Researcher: The site combines an exposed strand edge, nonpolar side chains and charges of both signs. How does one small protein satisfy all three? The target is a lipocalin-like domain-containing protein from Streptomyces, and the binder is a 72-residue minibinder.

The target sequence is: MDDQTQYRLTLLSGGRMVMEGTWFDAAVADRKFRSWIGDYSGLKDTRIVLEEQAGPAGQWLVVKTWPQETGAQ

The starting binder is: SLPFLEELIRDLLKDGYEVARLSLDKNASDLIIRQAVSIVRRVKPYSIINVVRRLGEPVRINIIPKDEGANQ

Modeller: The binder lays its first strand along that edge and its first helix against the neighbouring surface. All the structures and binding effects described here come from computational prediction, not from laboratory measurement. Each step makes one substitution in the running best, initially the starting binder.

Researcher: What does leucine 2 to glutamate do in the binder's first helix?

Modeller: Leu2 has no lasting contact with the target. The substitution is predicted to be tolerated, and without a gain it is not kept. Glu2 also stays clear of the target, which probably explains the indifference.

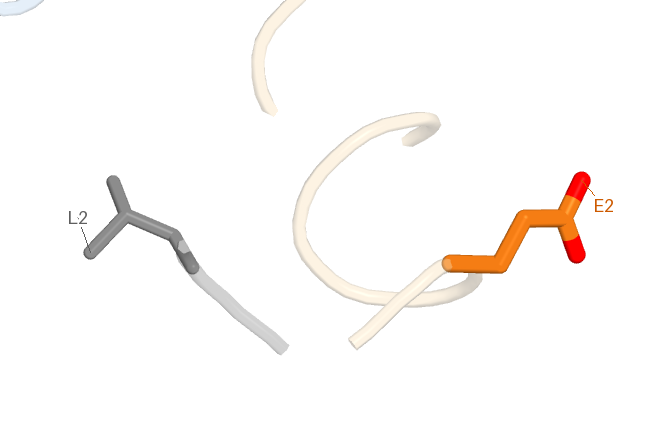
Leucine 2 to glutamate, with the old binder overlaid on the new pose, the old side chain gray and the new one orange; target residues, blue in close-ups, are too distant to appear here. Only one of the repeated predictions is pictured each time, with dashes for its possible hydrogen bonds; a bond that most other predictions lack is treated as absent in the text.

Researcher: And leucine 22 to tyrosine, in the first strand?

Modeller: Leu22 only grazes the target's Val18 and Met19. The variant scores level with the running best, which stands. Tyr22 rests against Met19, but that closer contact seems to add little.

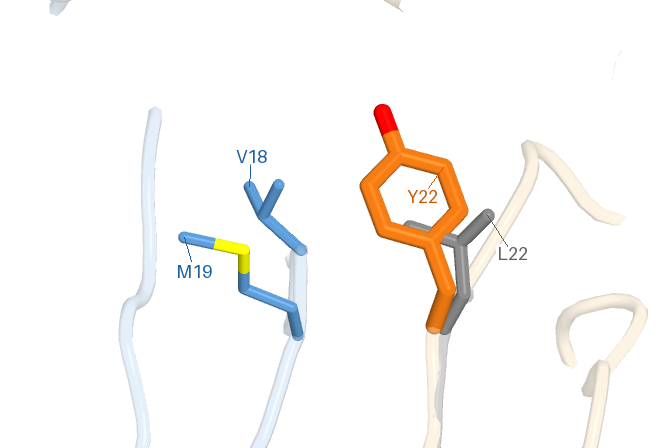
Leucine 22 to tyrosine, beside target Val18 and Met19.

Researcher: What about reversing a loop charge, aspartate 15 to lysine?

Modeller: Asp15 forms salt bridges with the target's Arg31 and Lys32 and lies against the latter. The substitution is predicted to be damaging and is dropped. Lys15 cannot be placed reliably, but it plausibly turns attraction to that basic pair into repulsion.

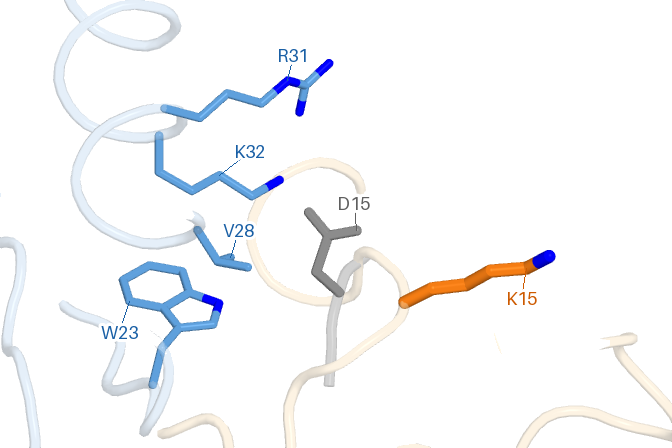
Aspartate 15 to lysine, with target Trp23, Val28, Arg31 and Lys32.

Researcher: How does glutamate 18 to tyrosine fare?

Modeller: Glu18, in the first strand, pairs its backbone with target Thr22 and leans on target Phe24. Tyrosine scores about the same and is not adopted. Its placement is uncertain, so the contacts offer no explanation.

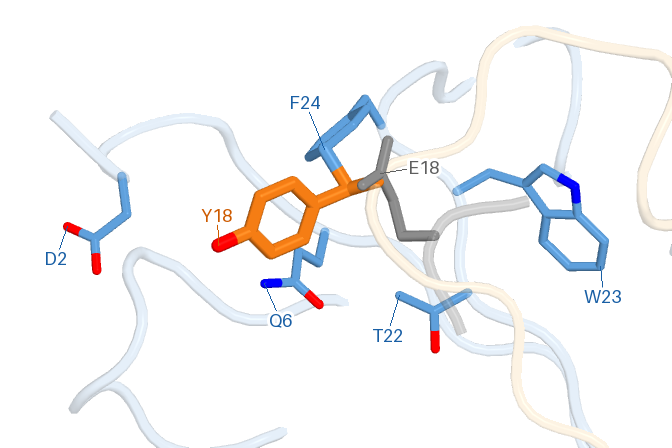
Glutamate 18 to tyrosine, with target residues including Thr22, Trp23 and Phe24.

Researcher: Back in the helix, what follows from glutamate 7 to lysine?

Modeller: Glu7 just brushes target Tyr40. This variant scores far above the running best and replaces it. Lys7 lies against target Asp39 and forms a salt bridge with it. Elsewhere, binder Lys14 gains a backbone hydrogen bond with target Lys32, while binder Asp11 loses its hydrogen bond to target Trp36. Removing a negative charge near Asp39 may matter as much as the new ion pair, or more.

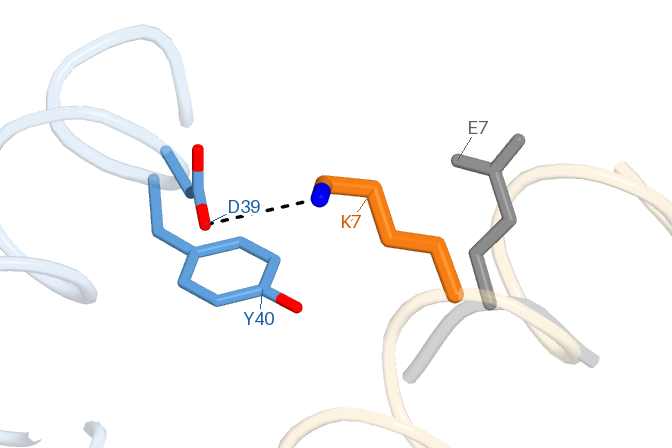
Glutamate 7 to lysine, beside target Asp39 and Tyr40.

Researcher: With Lys7 in place, what about leucine 12 to valine?

Modeller: From the helix, Leu12 touches the target's Met19, Glu20 and Trp36. Valine is predicted to be tolerated, but leucine stays. Val12 still reaches Met19 and Trp36, which may be enough, though it loses Glu20 and some neighbouring contacts shift.

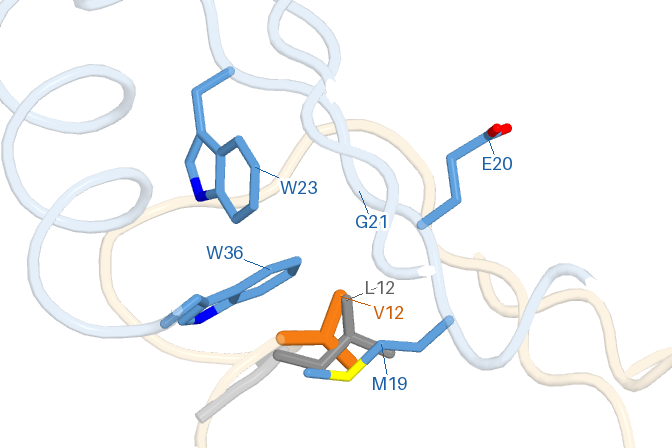
Leucine 12 to valine, among target Met19, Glu20, Gly21, Trp23 and Trp36.

Researcher: What happens with serine 23 to isoleucine, in the first strand?

Modeller: Ser23 sits against the target's Met17 and Val18, pairing backbones with Val18 and hydrogen bonding to the backbone of Met17. Isoleucine scores below the running best and is discarded. It keeps the packing and backbone pairing but loses the bond to Met17, and binder Arg60 loses contact with that residue too. One possibility is that a bulky side chain branching so near the backbone fits poorly here.

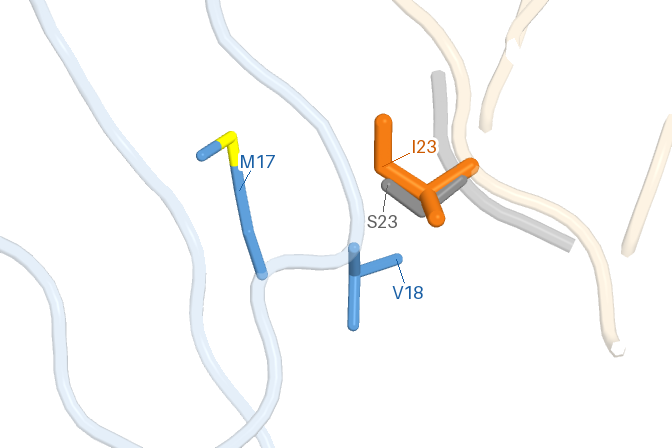
Serine 23 to isoleucine, beside target Met17 and Val18.

Researcher: And phenylalanine 4 to valine?

Modeller: Phe4, on the helix, nestles against the target's Tyr40 and Leu43. This step is predicted to be damaging, so phenylalanine remains. Val4 makes no consistent target contact, probably because it is too short to reach the surface that the ring covers.

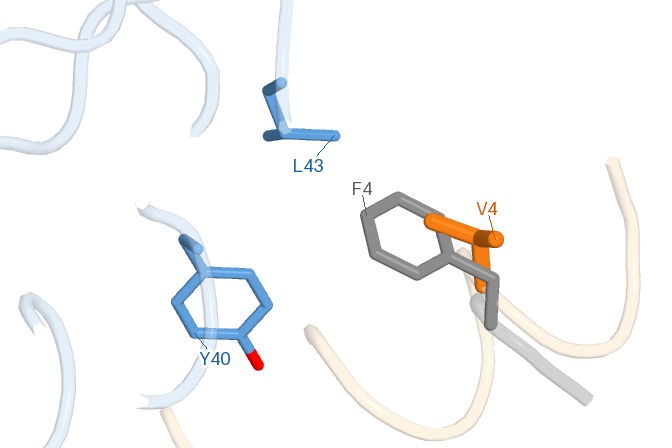
Phenylalanine 4 to valine, with target Tyr40 and Leu43.

Researcher: What does valine 19 to threonine do?

Modeller: Val19 holds target Thr22 through backbone hydrogen bonds in the strand pairing. The substitution is predicted to be advantageous and joins Lys7 in the running best. Thr19 preserves those bonds and adds a side-chain hydrogen bond to Thr22. Threonine has nearly the shape of valine, so the likely benefit is a hydroxyl gained without disturbing the strand.

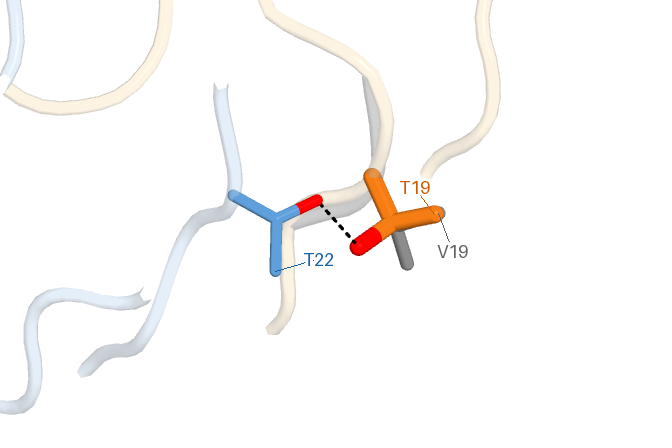
Valine 19 to threonine, beside target Thr22.

Researcher: How about tyrosine 17 to proline, in the loop before that strand?

Modeller: Tyr17 rests on target Trp23. Proline scores above the running best and is carried forward. Pro17 still meets Trp23, binder Asp15 gains a backbone hydrogen bond with that tryptophan, and binder Lys7 now touches target Tyr40. Binder Glu18 gives up some packing against target Thr22 and Trp23. Proline restricts the backbone, so it may hold the loop in a shape that suits the site.

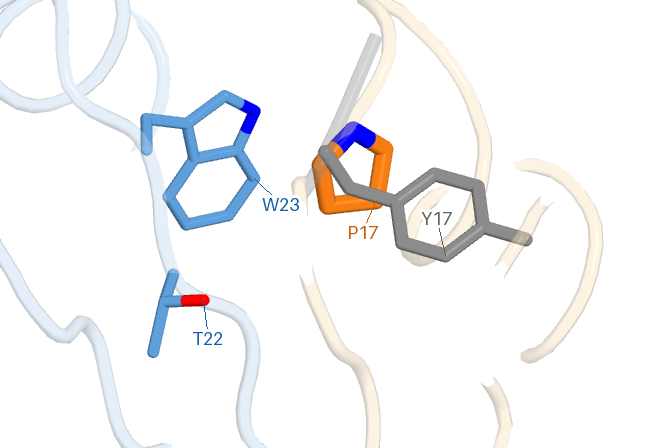
Tyrosine 17 to proline, with target Thr22 and Trp23.

Researcher: On that design, what about serine 23 to methionine?

Modeller: Ser23 still touches and hydrogen bonds to the target's Met17 and Val18. Methionine is predicted to be tolerated, leaving the running best unchanged. Like isoleucine, it keeps the packing and backbone pairing without the bond to Met17, and here binder Arg21 loses its Met17 contact. The serine hydroxyl therefore looks dispensable. A flexible, unbranched chain may fit where isoleucine struggles, although the two substitutions sit in different backgrounds.

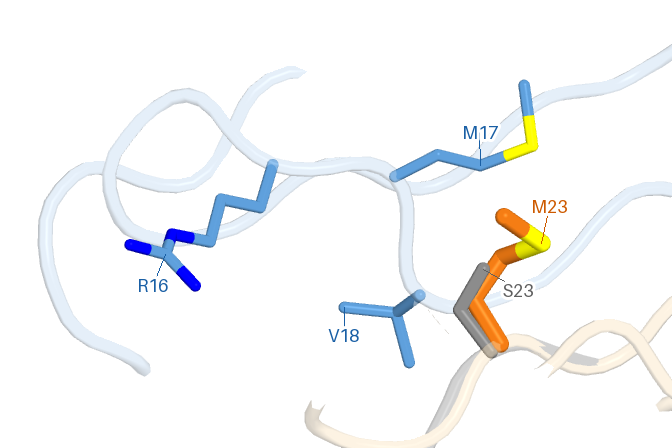
Serine 23 to methionine, with target Arg16, Met17 and Val18.

Researcher: What comes of lysine 7 to histidine?

Modeller: Lys7 contacts the target's Asp39 and Tyr40, with a salt bridge to the former. The two designs score about equally, and lysine is retained. His7 trades Asp39 for packing and a hydrogen bond with Tyr40. Binder Asp11 regains a salt bridge to target Lys32 and a hydrogen bond to target Trp36, while some packing elsewhere is lost. The new bonds may compensate, or the main need may simply be to avoid an acid here.

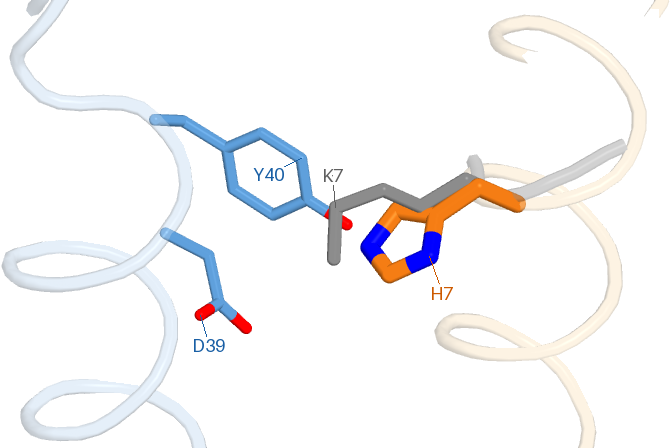
Lysine 7 to histidine, beside target Asp39 and Tyr40.

Researcher: And arginine 21 to histidine, in the first strand?

Modeller: Arg21 touches the target's Met17 and Glu20, with both backbone pairing and a salt bridge to Glu20. The predicted effect is neutral, so arginine stays. His21 loses the salt bridge and the Met17 contact but still pairs with and lies against Glu20, suggesting that the backbone matters more than the charge.

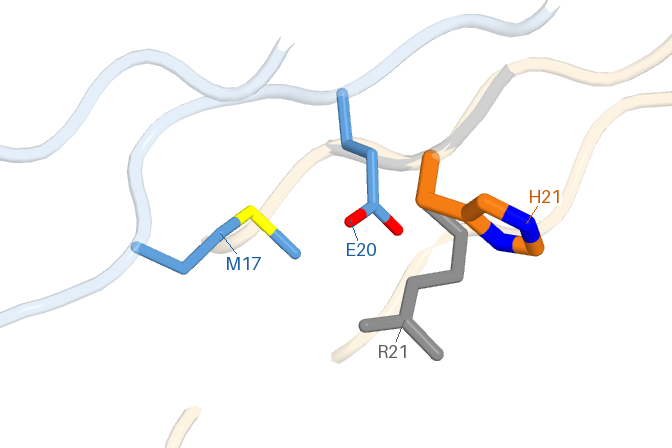
Arginine 21 to histidine, with target Met17 and Glu20.

Researcher: How does aspartate 11 to isoleucine fare in the helix?

Modeller: Asp11 touches and hydrogen bonds to target Tyr40 and has a backbone hydrogen bond with target Lys32, but sits near the like charge of target Asp39. The variant scores below the running best and is set aside. Ile11 settles against target Met19 and Trp36 without those bonds. Among other shifts, binder Lys7 leaves Tyr40 and binder Leu8 leaves target Val18. The polar contacts apparently outweigh both the new packing and the relief from repulsion.

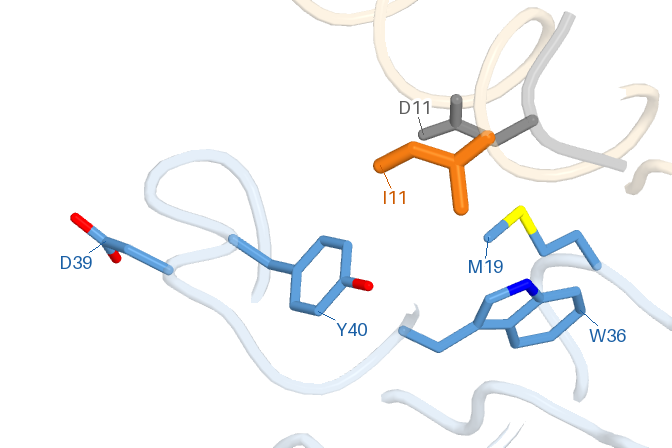
Aspartate 11 to isoleucine, among target Met19, Trp36, Asp39 and Tyr40.

Researcher: What about lysine 14 to arginine, in the loop?

Modeller: Lys14 makes a backbone hydrogen bond with target Lys32. Arginine is predicted to be tolerated and is not taken up. Arg14 brings its positive charge near Lys32 but keeps the bond, which presumably depends little on the side chain.

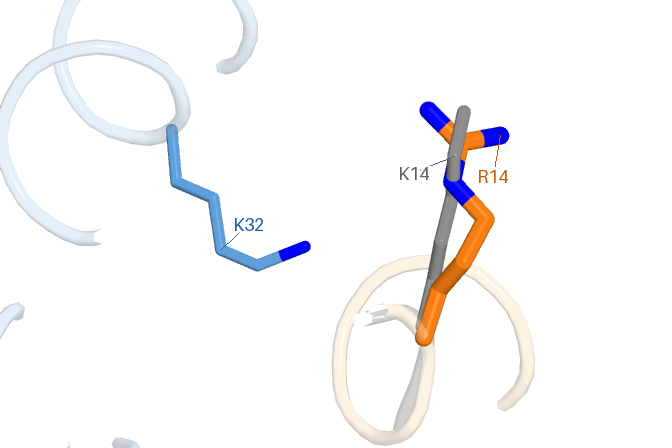
Lysine 14 to arginine, beside target Lys32.

Researcher: And leucine 22 to valine?

Modeller: Leu22 still only skims the target's Val18 and Met19. Valine scores on a par with the running best, so leucine remains. Val22 makes the same glancing contacts. With tyrosine also tolerated, this side chain seems to contribute little to the interface.

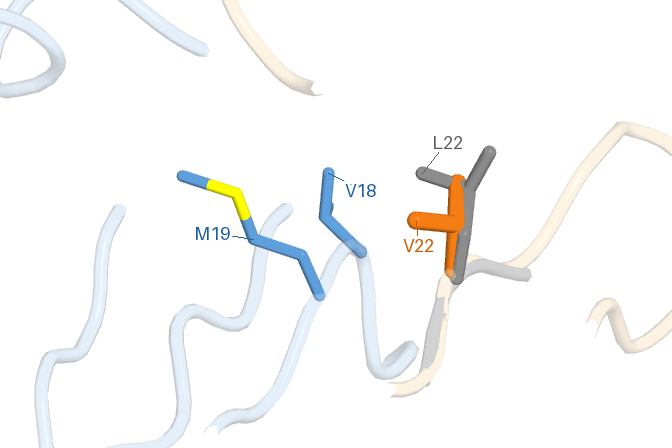
Leucine 22 to valine, beside target Val18 and Met19.

Researcher: Which design ranks highest overall?

Modeller: The one combining glutamate 7 to lysine, valine 19 to threonine and tyrosine 17 to proline. It scores far above the start, and its interface is predicted with confidence.

Its sequence is: SLPFLEKLIRDLLKDGPETARLSLDKNASDLIIRQAVSIVRRVKPYSIINVVRRLGEPVRINIIPKDEGANQ

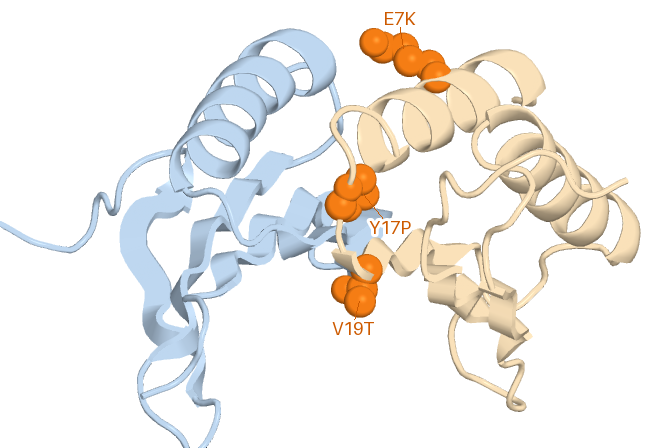
The whole final complex, with the target pale blue, the binder pale orange and the side chains that differ from the start as orange spheres.

Researcher: So what does this target want from a binder?

Modeller: The predictions favor a strand whose positions 18, 19, 21 and 23 pair with the target's backbone at Thr22, Glu20 and Val18, with a hydroxyl at 19 for Thr22. In the binder's loop, they favor proline at 17 against target Trp23 and an acid at 15 facing target Arg31 and Lys32.

On the binder's helix, they favor a large nonpolar side chain such as phenylalanine at 4 for target Tyr40 and Leu43, lysine or histidine at 7 near target Asp39 and Tyr40, and a hydrogen-bonding aspartate at 11. Nonpolar residues at 8 and 12 cover target Met19, though no step varies position 8. Binder positions 2, 14, 21 and 22 look permissive. The choices to avoid, as modelled, are glutamate at 7, lysine at 15, a short side chain such as valine at 4, and isoleucine at 11 or 23.